Side-chain replacements in a minibinder against the VlmS carrier domain

The binder covered a helical surface on the carrier domain of VlmS, a nonribosomal peptide synthetase from Lecanicillium sp. Isoleucine, valine, methionine and leucine side chains made much of this surface nonpolar, with polar and charged residues alongside them.

The target sequence was: GSCRTTLGKVAADIFEMNVETLDWDMSFIQMGGDSILAIDFIVRCRDEGIWVDMMDLLTVDTLAELADSIDEQN

The 75-residue starting minibinder was: SRAELERKLEIIQEAARSFLAQAKRVVGAGDEKVKELEAEVEEAEASEEQSLEELIEVFVGIITKLKRLIVKAQQ

Modelled complex:
Amino acid sequence: GSCRTTLGKVAADIFEMNVETLDWDMSFIQMGGDSILAIDFIVRCRDEGIWVDMMDLLTVDTLAELADSIDEQN
Amino acid sequence: SRAELERKLEIIQEAARSFLAQAKRVVGAGDEKVKELEAEVEEAEASEEQSLEELIEVFVGIITKLKRLIVKAQQ
Repeated sequence: GSCRTTLGKVAADIFEMNVETLDWDMSFIQMGGDSILAIDFIVRCRDEGIWVDMMDLLTVDTLAELADSIDEQN
Repeated sequence: SRAELERKLEIIQEAARSFLAQAKRVVGAGDEKVKELEAEVEEAEASEEQSLEELIEVFVGIITKLKRLIVKAQQ
């Protein structure tokens, strides 16, 4: 399936929130992310087998769009 | 740890090169700001005097500037 389970878990950990309250219509930046946190996000996702590109993470408008983009590339 | 920092540096350096390539395509390789940022990437890659933490921060700064240029040009 979808990579949302992994992306959601990692984002929730990084931003110290409950995964079930995560707003998928926000971008990583809107949630308070920056390039430093993006590195951590990417490392954690890749350790779970999900390839996340830094440019995509920092530029896509929403986490939902990021997830869809990653799923389409597989 | 040192190994952890090296992995993070590799990731952010790769990202800086990716943003630079995009800036050359979208903004133009001859753009003065793009040229300046390319020189900053090259200088950071050749640096022997900065810690791994300092280098990560340098690449973060470069990415921030490149992203701004790309976004502006795509408006």

Nothing was measured in a laboratory, so every structure and outcome here was a computed prediction.

In the starting model, the binder's first helix paired Arg7 with target Asp47 and laid Lys8, Ile11, Ile12, Ala15, Phe19 and Gln22 across the nonpolar surface. Its third helix set Val60 against target Ser35 and Ile36, and Lys67 against target Leu58. Each variant was compared with the reference, the best design up to that point.

Replacing binder arginine 7 with histidine left the predicted hold on the target far looser. Arg7 had formed a salt bridge with target Asp47, whereas the variant could not be placed reliably. Histidine is shorter and mostly uncharged, so it probably could not sustain that pairing.

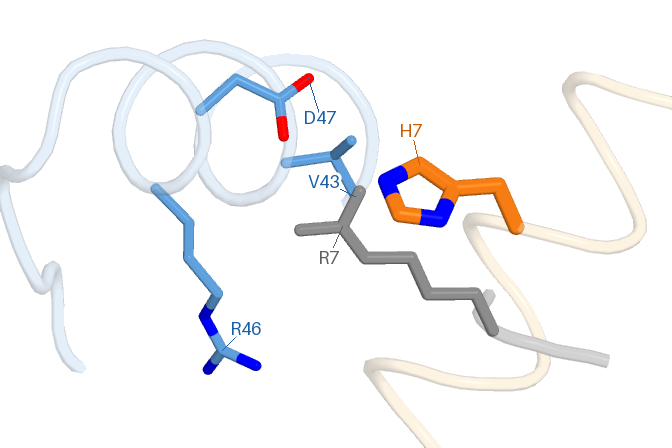
Arginine 7 to histidine is shown near target Val43, Arg46 and Asp47, with the old side chain gray, the new one orange and target residues blue. These views use one predicted model apiece and draw its polar contacts as dashes; the text goes by what most predictions agree on, which may be fewer bonds.

Changing lysine 8 to leucine gave much weaker predicted binding. Lys8 had rested on target Ile39, and no dependable arrangement emerged with leucine. Leucine ought to suit an isoleucine neighbour, so that contact alone did not explain the loss.

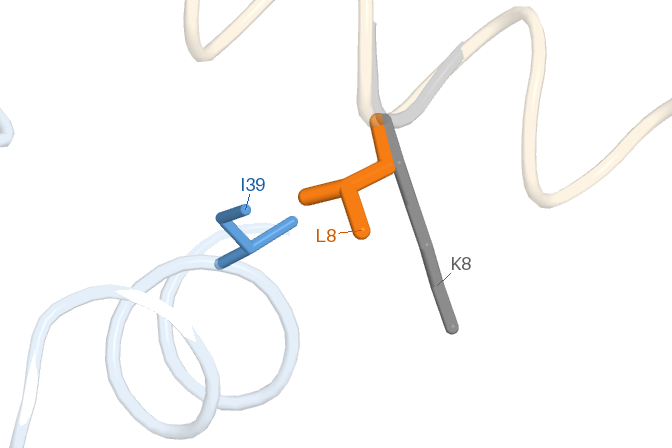
Lysine 8 to leucine is shown beside target Ile39, with the variant laid onto the earlier design's pose.

After the replacement of lysine 67 with glutamate, the binder was expected to bind more loosely. Lys67 had lain against target Leu58 and hydrogen-bonded to its backbone. The variant's position was uncertain, but glutamate cannot donate that bond and offers less nonpolar surface.

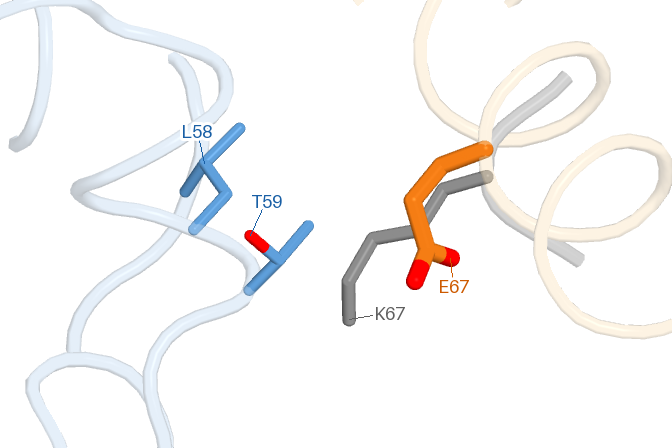
Lysine 67 to glutamate is shown near target Leu58 and Thr59.

Following isoleucine 11 to tryptophan together with isoleucine 63 to phenylalanine, the binder was predicted to bind far less tightly. Ile11 had touched target Ile42, while Ile63 had only grazed target Ser35 and Leu58. No trustworthy complex resulted. The rings may have crowded the interface, although neither could be blamed individually.

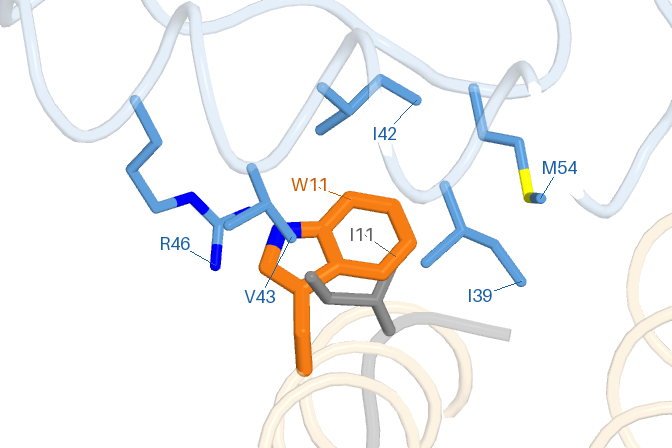
Isoleucine 11 to tryptophan is shown among target Ile39, Ile42, Val43, Arg46 and Met54.

Changing isoleucine 11 to valine tightened the predicted hold, and this variant became the reference. Valine kept the contact with target Ile42, while binder Phe19 lost its contact with target Thr59. Being one carbon smaller, valine may have fitted more comfortably, though no new contact accounted for the gain.

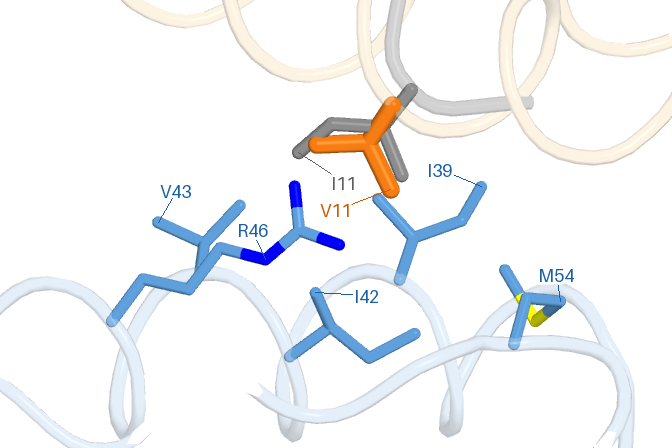
Isoleucine 11 to valine is shown among target Ile39, Ile42, Val43, Arg46 and Met54.

Introducing arginine 7 to histidine into this new reference gave far looser computed binding. The salt bridge to target Asp47 again gave way to an unresolved complex, so Val11 evidently could not compensate.

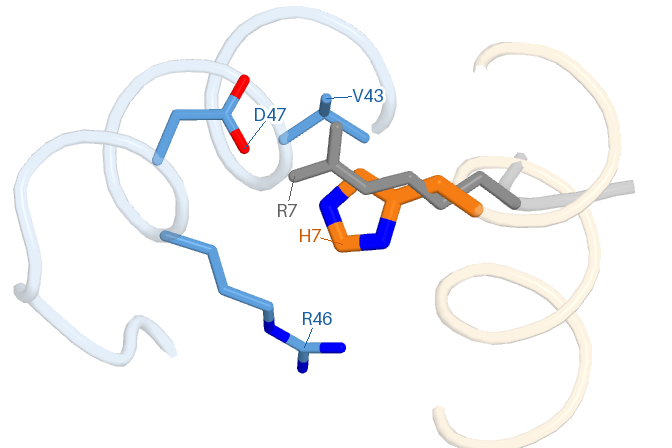
Arginine 7 to histidine is shown beside target Val43, Arg46 and Asp47.

After glutamate 4 to tryptophan and arginine 7 to glutamine were combined, predicted binding weakened. Trp4 leaned on target Val43, which Glu4 had scarcely reached. Gln7 also met Val43 and made a hydrogen bond to target Asp47 in place of the salt bridge. Binder Val11 gained contacts with target Val43 and Arg46, while binder Phe19 left target Leu58. The added packing perhaps failed to repay the lost charge pair, but the two replacements were not tested separately.

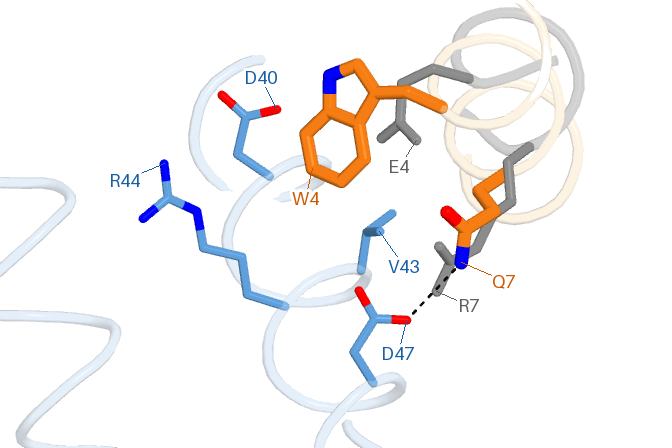
Arginine 7 to glutamine and glutamate 4 to tryptophan are shown near target Asp40, Val43, Arg44 and Asp47.

With isoleucine 56 changed to arginine, the binder was expected to bind much less tightly. Ile56 had only brushed target Ile39, yet the variant had no convincing placement. A long, charged side chain was probably hard to accommodate beside this nonpolar patch.

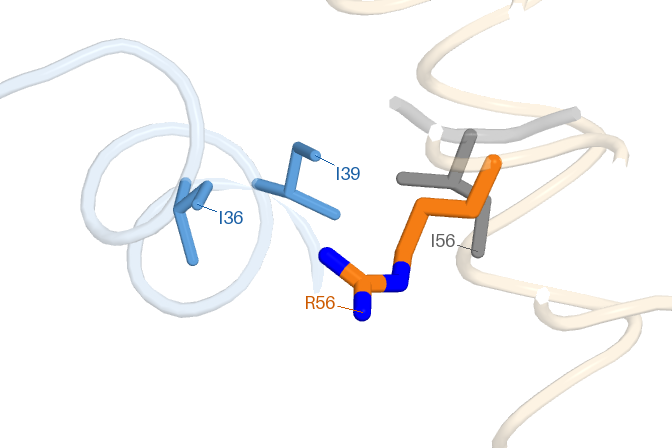
Isoleucine 56 to arginine is shown near target Ile36 and Ile39.

Valine 60 to alanine made the modelled hold tighter and was carried forward. Valine had touched target Ser35 and Ile36, and alanine kept the packing against Ile36, while binder Arg7 gained a contact with target Val43. The smaller side chain may have let the helices settle closer to the target.

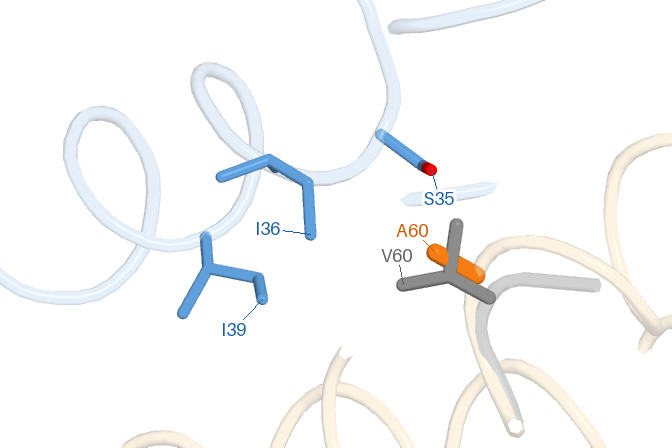
Valine 60 to alanine is shown beside target Ser35, Ile36 and Ile39.

When lysine 67 was changed to serine, predicted binding fell sharply. The hydrogen bond to the backbone of target Leu58 disappeared, and serine found no lasting partner, presumably because it was too short. Elsewhere, binder Phe19 traded target Leu58 for Met54, and binder Arg7 lost target Val43.

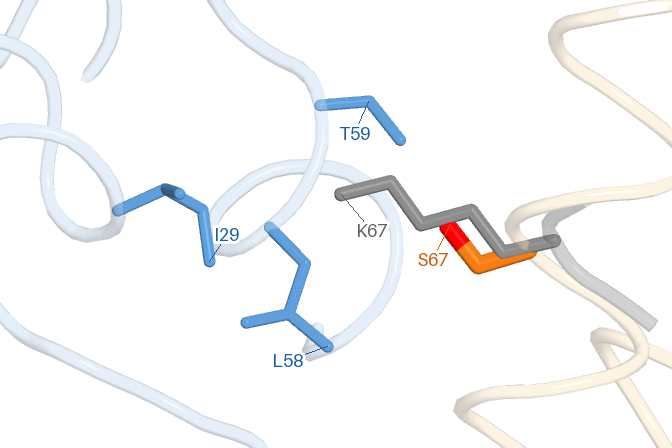
Lysine 67 to serine is shown with target Ile29, Leu58 and Thr59.

After isoleucine 56 became phenylalanine, the binder was predicted to bind far more loosely. Ile56 had sat at the fringe of target Ile36 and Ile39, and the variant's binding arrangement was unresolved. Since a nonpolar ring fared poorly, as arginine had, bulk seemed the shared problem.

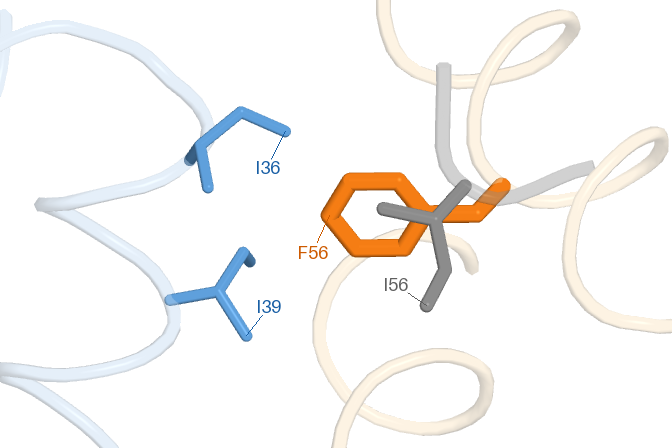
Isoleucine 56 to phenylalanine is shown near target Ile36 and Ile39.

Following alanine 60 to leucine, computed binding was much weaker. Alanine had rested on target Ile36, whereas leucine met target Ser35 and Ile39. Binder Ile12 gained target Met54, but binder Arg7 lost target Val43, a salt bridge from binder Lys8 to target Asp40 broke, and binder Glu14 approached the like-charged target Asp53. These scattered changes suggested that the larger side chain had shifted the whole binder.

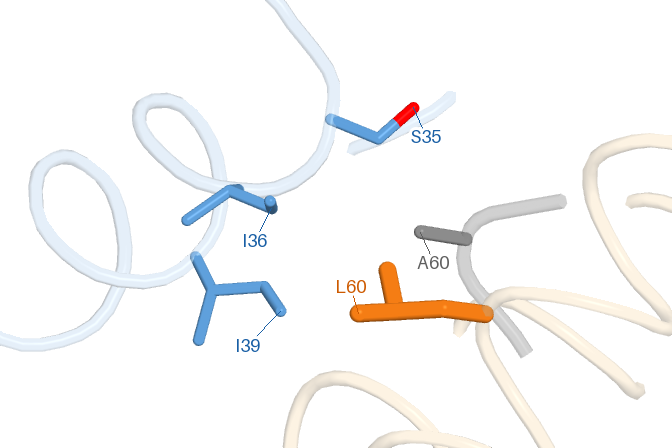
Alanine 60 to leucine is shown beside target Ser35, Ile36 and Ile39.

Lysine 8 to glutamine left the predicted grip far looser. In the reference, Lys8 both lay against target Ile39 and paired with target Asp40, while the variant could not be positioned with confidence. Neither glutamine nor the earlier leucine carries a charge, which suggested that lysine's positive tip mattered.

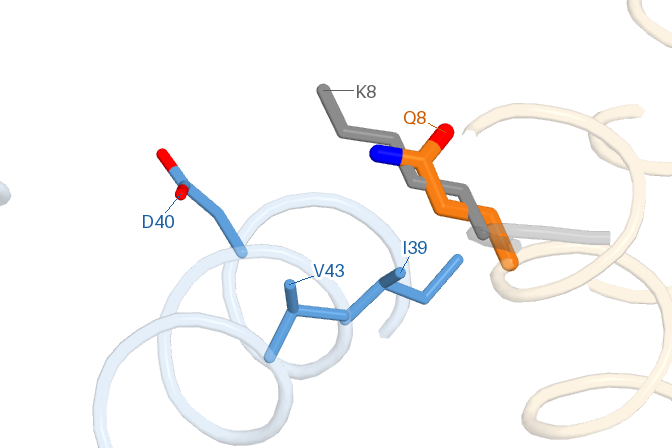
Lysine 8 to glutamine is shown near target Ile39, Asp40 and Val43.

Changing isoleucine 63 to tyrosine produced a large drop in predicted binding. Ile63 had made only glancing contact with target Met54 and Leu58, and no reliable complex was obtained with tyrosine. There was probably too little room for a ring, consistent with the earlier variant containing phenylalanine here.

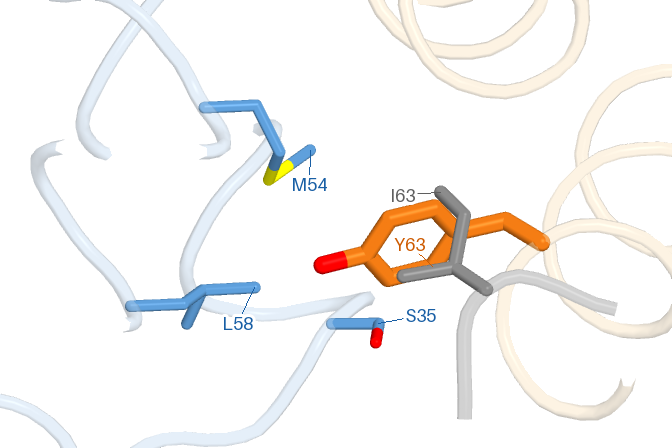
Isoleucine 63 to tyrosine is shown with target Ser35, Met54 and Leu58.

After phenylalanine 19 to methionine, the binder was expected to bind far more tightly, and it became the reference. Phenylalanine had touched target Met55 and Leu58, whereas methionine lay against Met54 and Met55. New contacts joined binder Val11, Ile63 and Lys67 to target Val43, Met54 and Met55, respectively. Binder Gln22 left target Met55, and Lys67 lost its hydrogen bond to the target backbone. A flexible side chain plausibly conformed to the methionine pair better than a rigid ring.

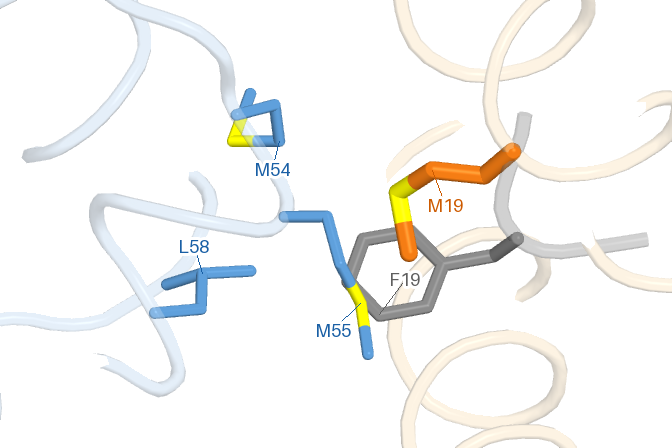
Phenylalanine 19 to methionine is shown beside target Met54, Met55 and Leu58.

With lysine 67 changed to valine, the binder was predicted to bind about as tightly as the reference, which kept its lysine. Lys67 had spanned target Met55, Leu58 and Thr59, while valine touched only Leu58. Nonpolar contact, which serine and glutamate supply poorly, may have been enough, although those replacements had been made in earlier references.

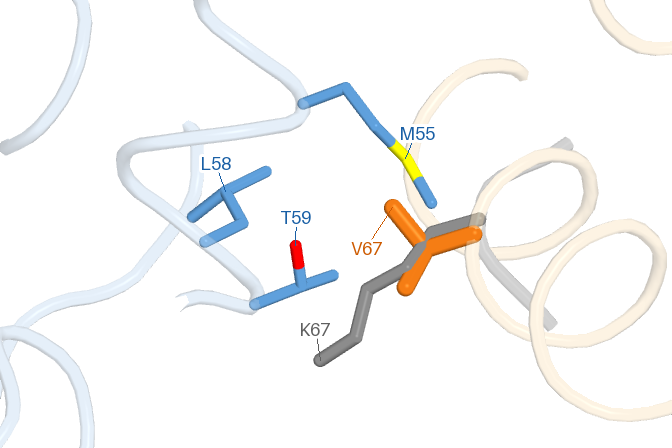
Lysine 67 to valine is shown near target Met55, Leu58 and Thr59.

Isoleucine 12 to alanine together with glutamate 57 to histidine tightened the predicted hold, and both were kept. Ala12 preserved the contact with target Ile39, and His57 settled against target Ile36, which glutamate had hardly reached. Binder Lys8 gained packing against target Asp40, as did binder Ala60 and Ile63 against target Ser35. Less bulk at position 12, a better partner for Ile36, or both could have been responsible.

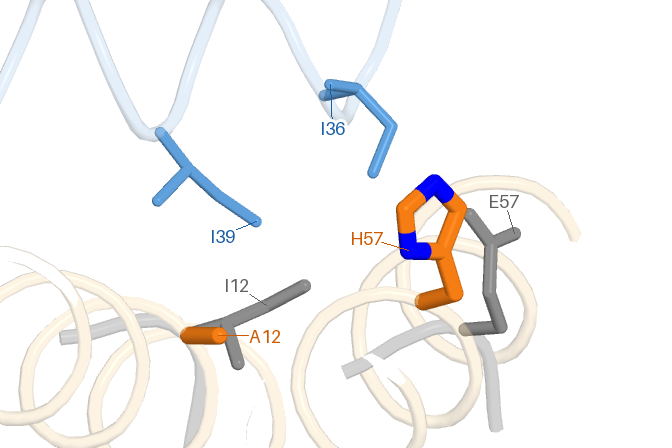
Isoleucine 12 to alanine and glutamate 57 to histidine are shown beside target Ile36 and Ile39.

Introducing glutamate 14 to methionine with isoleucine 56 to threonine left computed binding about level, so the reference stood. Glu14 had formed a salt bridge with target Arg46, and methionine made no consistent contact. Thr56 rested on target Ile39, which isoleucine had only skimmed, while binder Ala60 lost a backbone hydrogen bond to target Ser35. Gains and losses may have cancelled, or each may have been small.

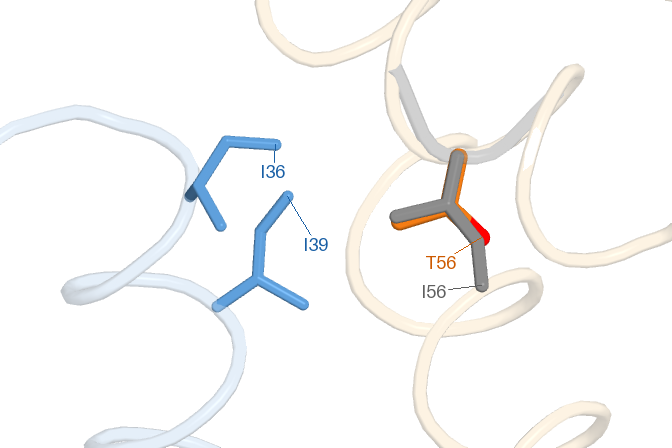
Isoleucine 56 to threonine is shown near target Ile36 and Ile39.

The best design overall combined isoleucine 11 to valine, isoleucine 12 to alanine, phenylalanine 19 to methionine, glutamate 57 to histidine and valine 60 to alanine. It was predicted to bind far more tightly than the start, with a confidently modelled interface.

Its sequence was: SRAELERKLEVAQEAARSMLAQAKRVVGAGDEKVKELEAEVEEAEASEEQSLEELIHVFAGIITKLKRLIVKAQQ

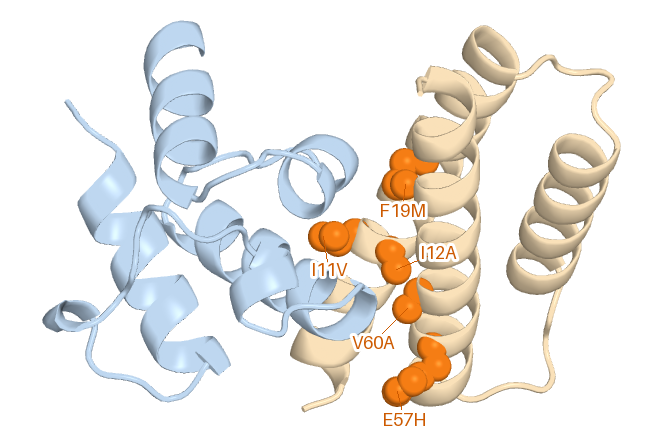
The whole final complex is shown with the target pale blue, the binder pale orange and the side chains that differ from the start as orange spheres.

Against this target, the predictions favored long, positive side chains at binder positions 7 and 8, with arginine facing target Asp47 and lysine facing target Asp40. Across the nonpolar surface they favored modest size or flexibility: valine at binder position 11 against target Ile42, alanine at 60 against target Ser35 and Ile36, and especially methionine at 19 against target Met54 and Met55. Alanine at 12 and histidine at 57 were favored as a pair. Binder position 67 appeared to need a side chain able to pack against target Leu58, such as lysine or valine. The choices to avoid, by these predictions, were removing the positive charge at 7 or 8, placing serine or glutamate at 67, and adding bulk at 56, 60, 63 or possibly 11, even where the existing residue hardly reached the target.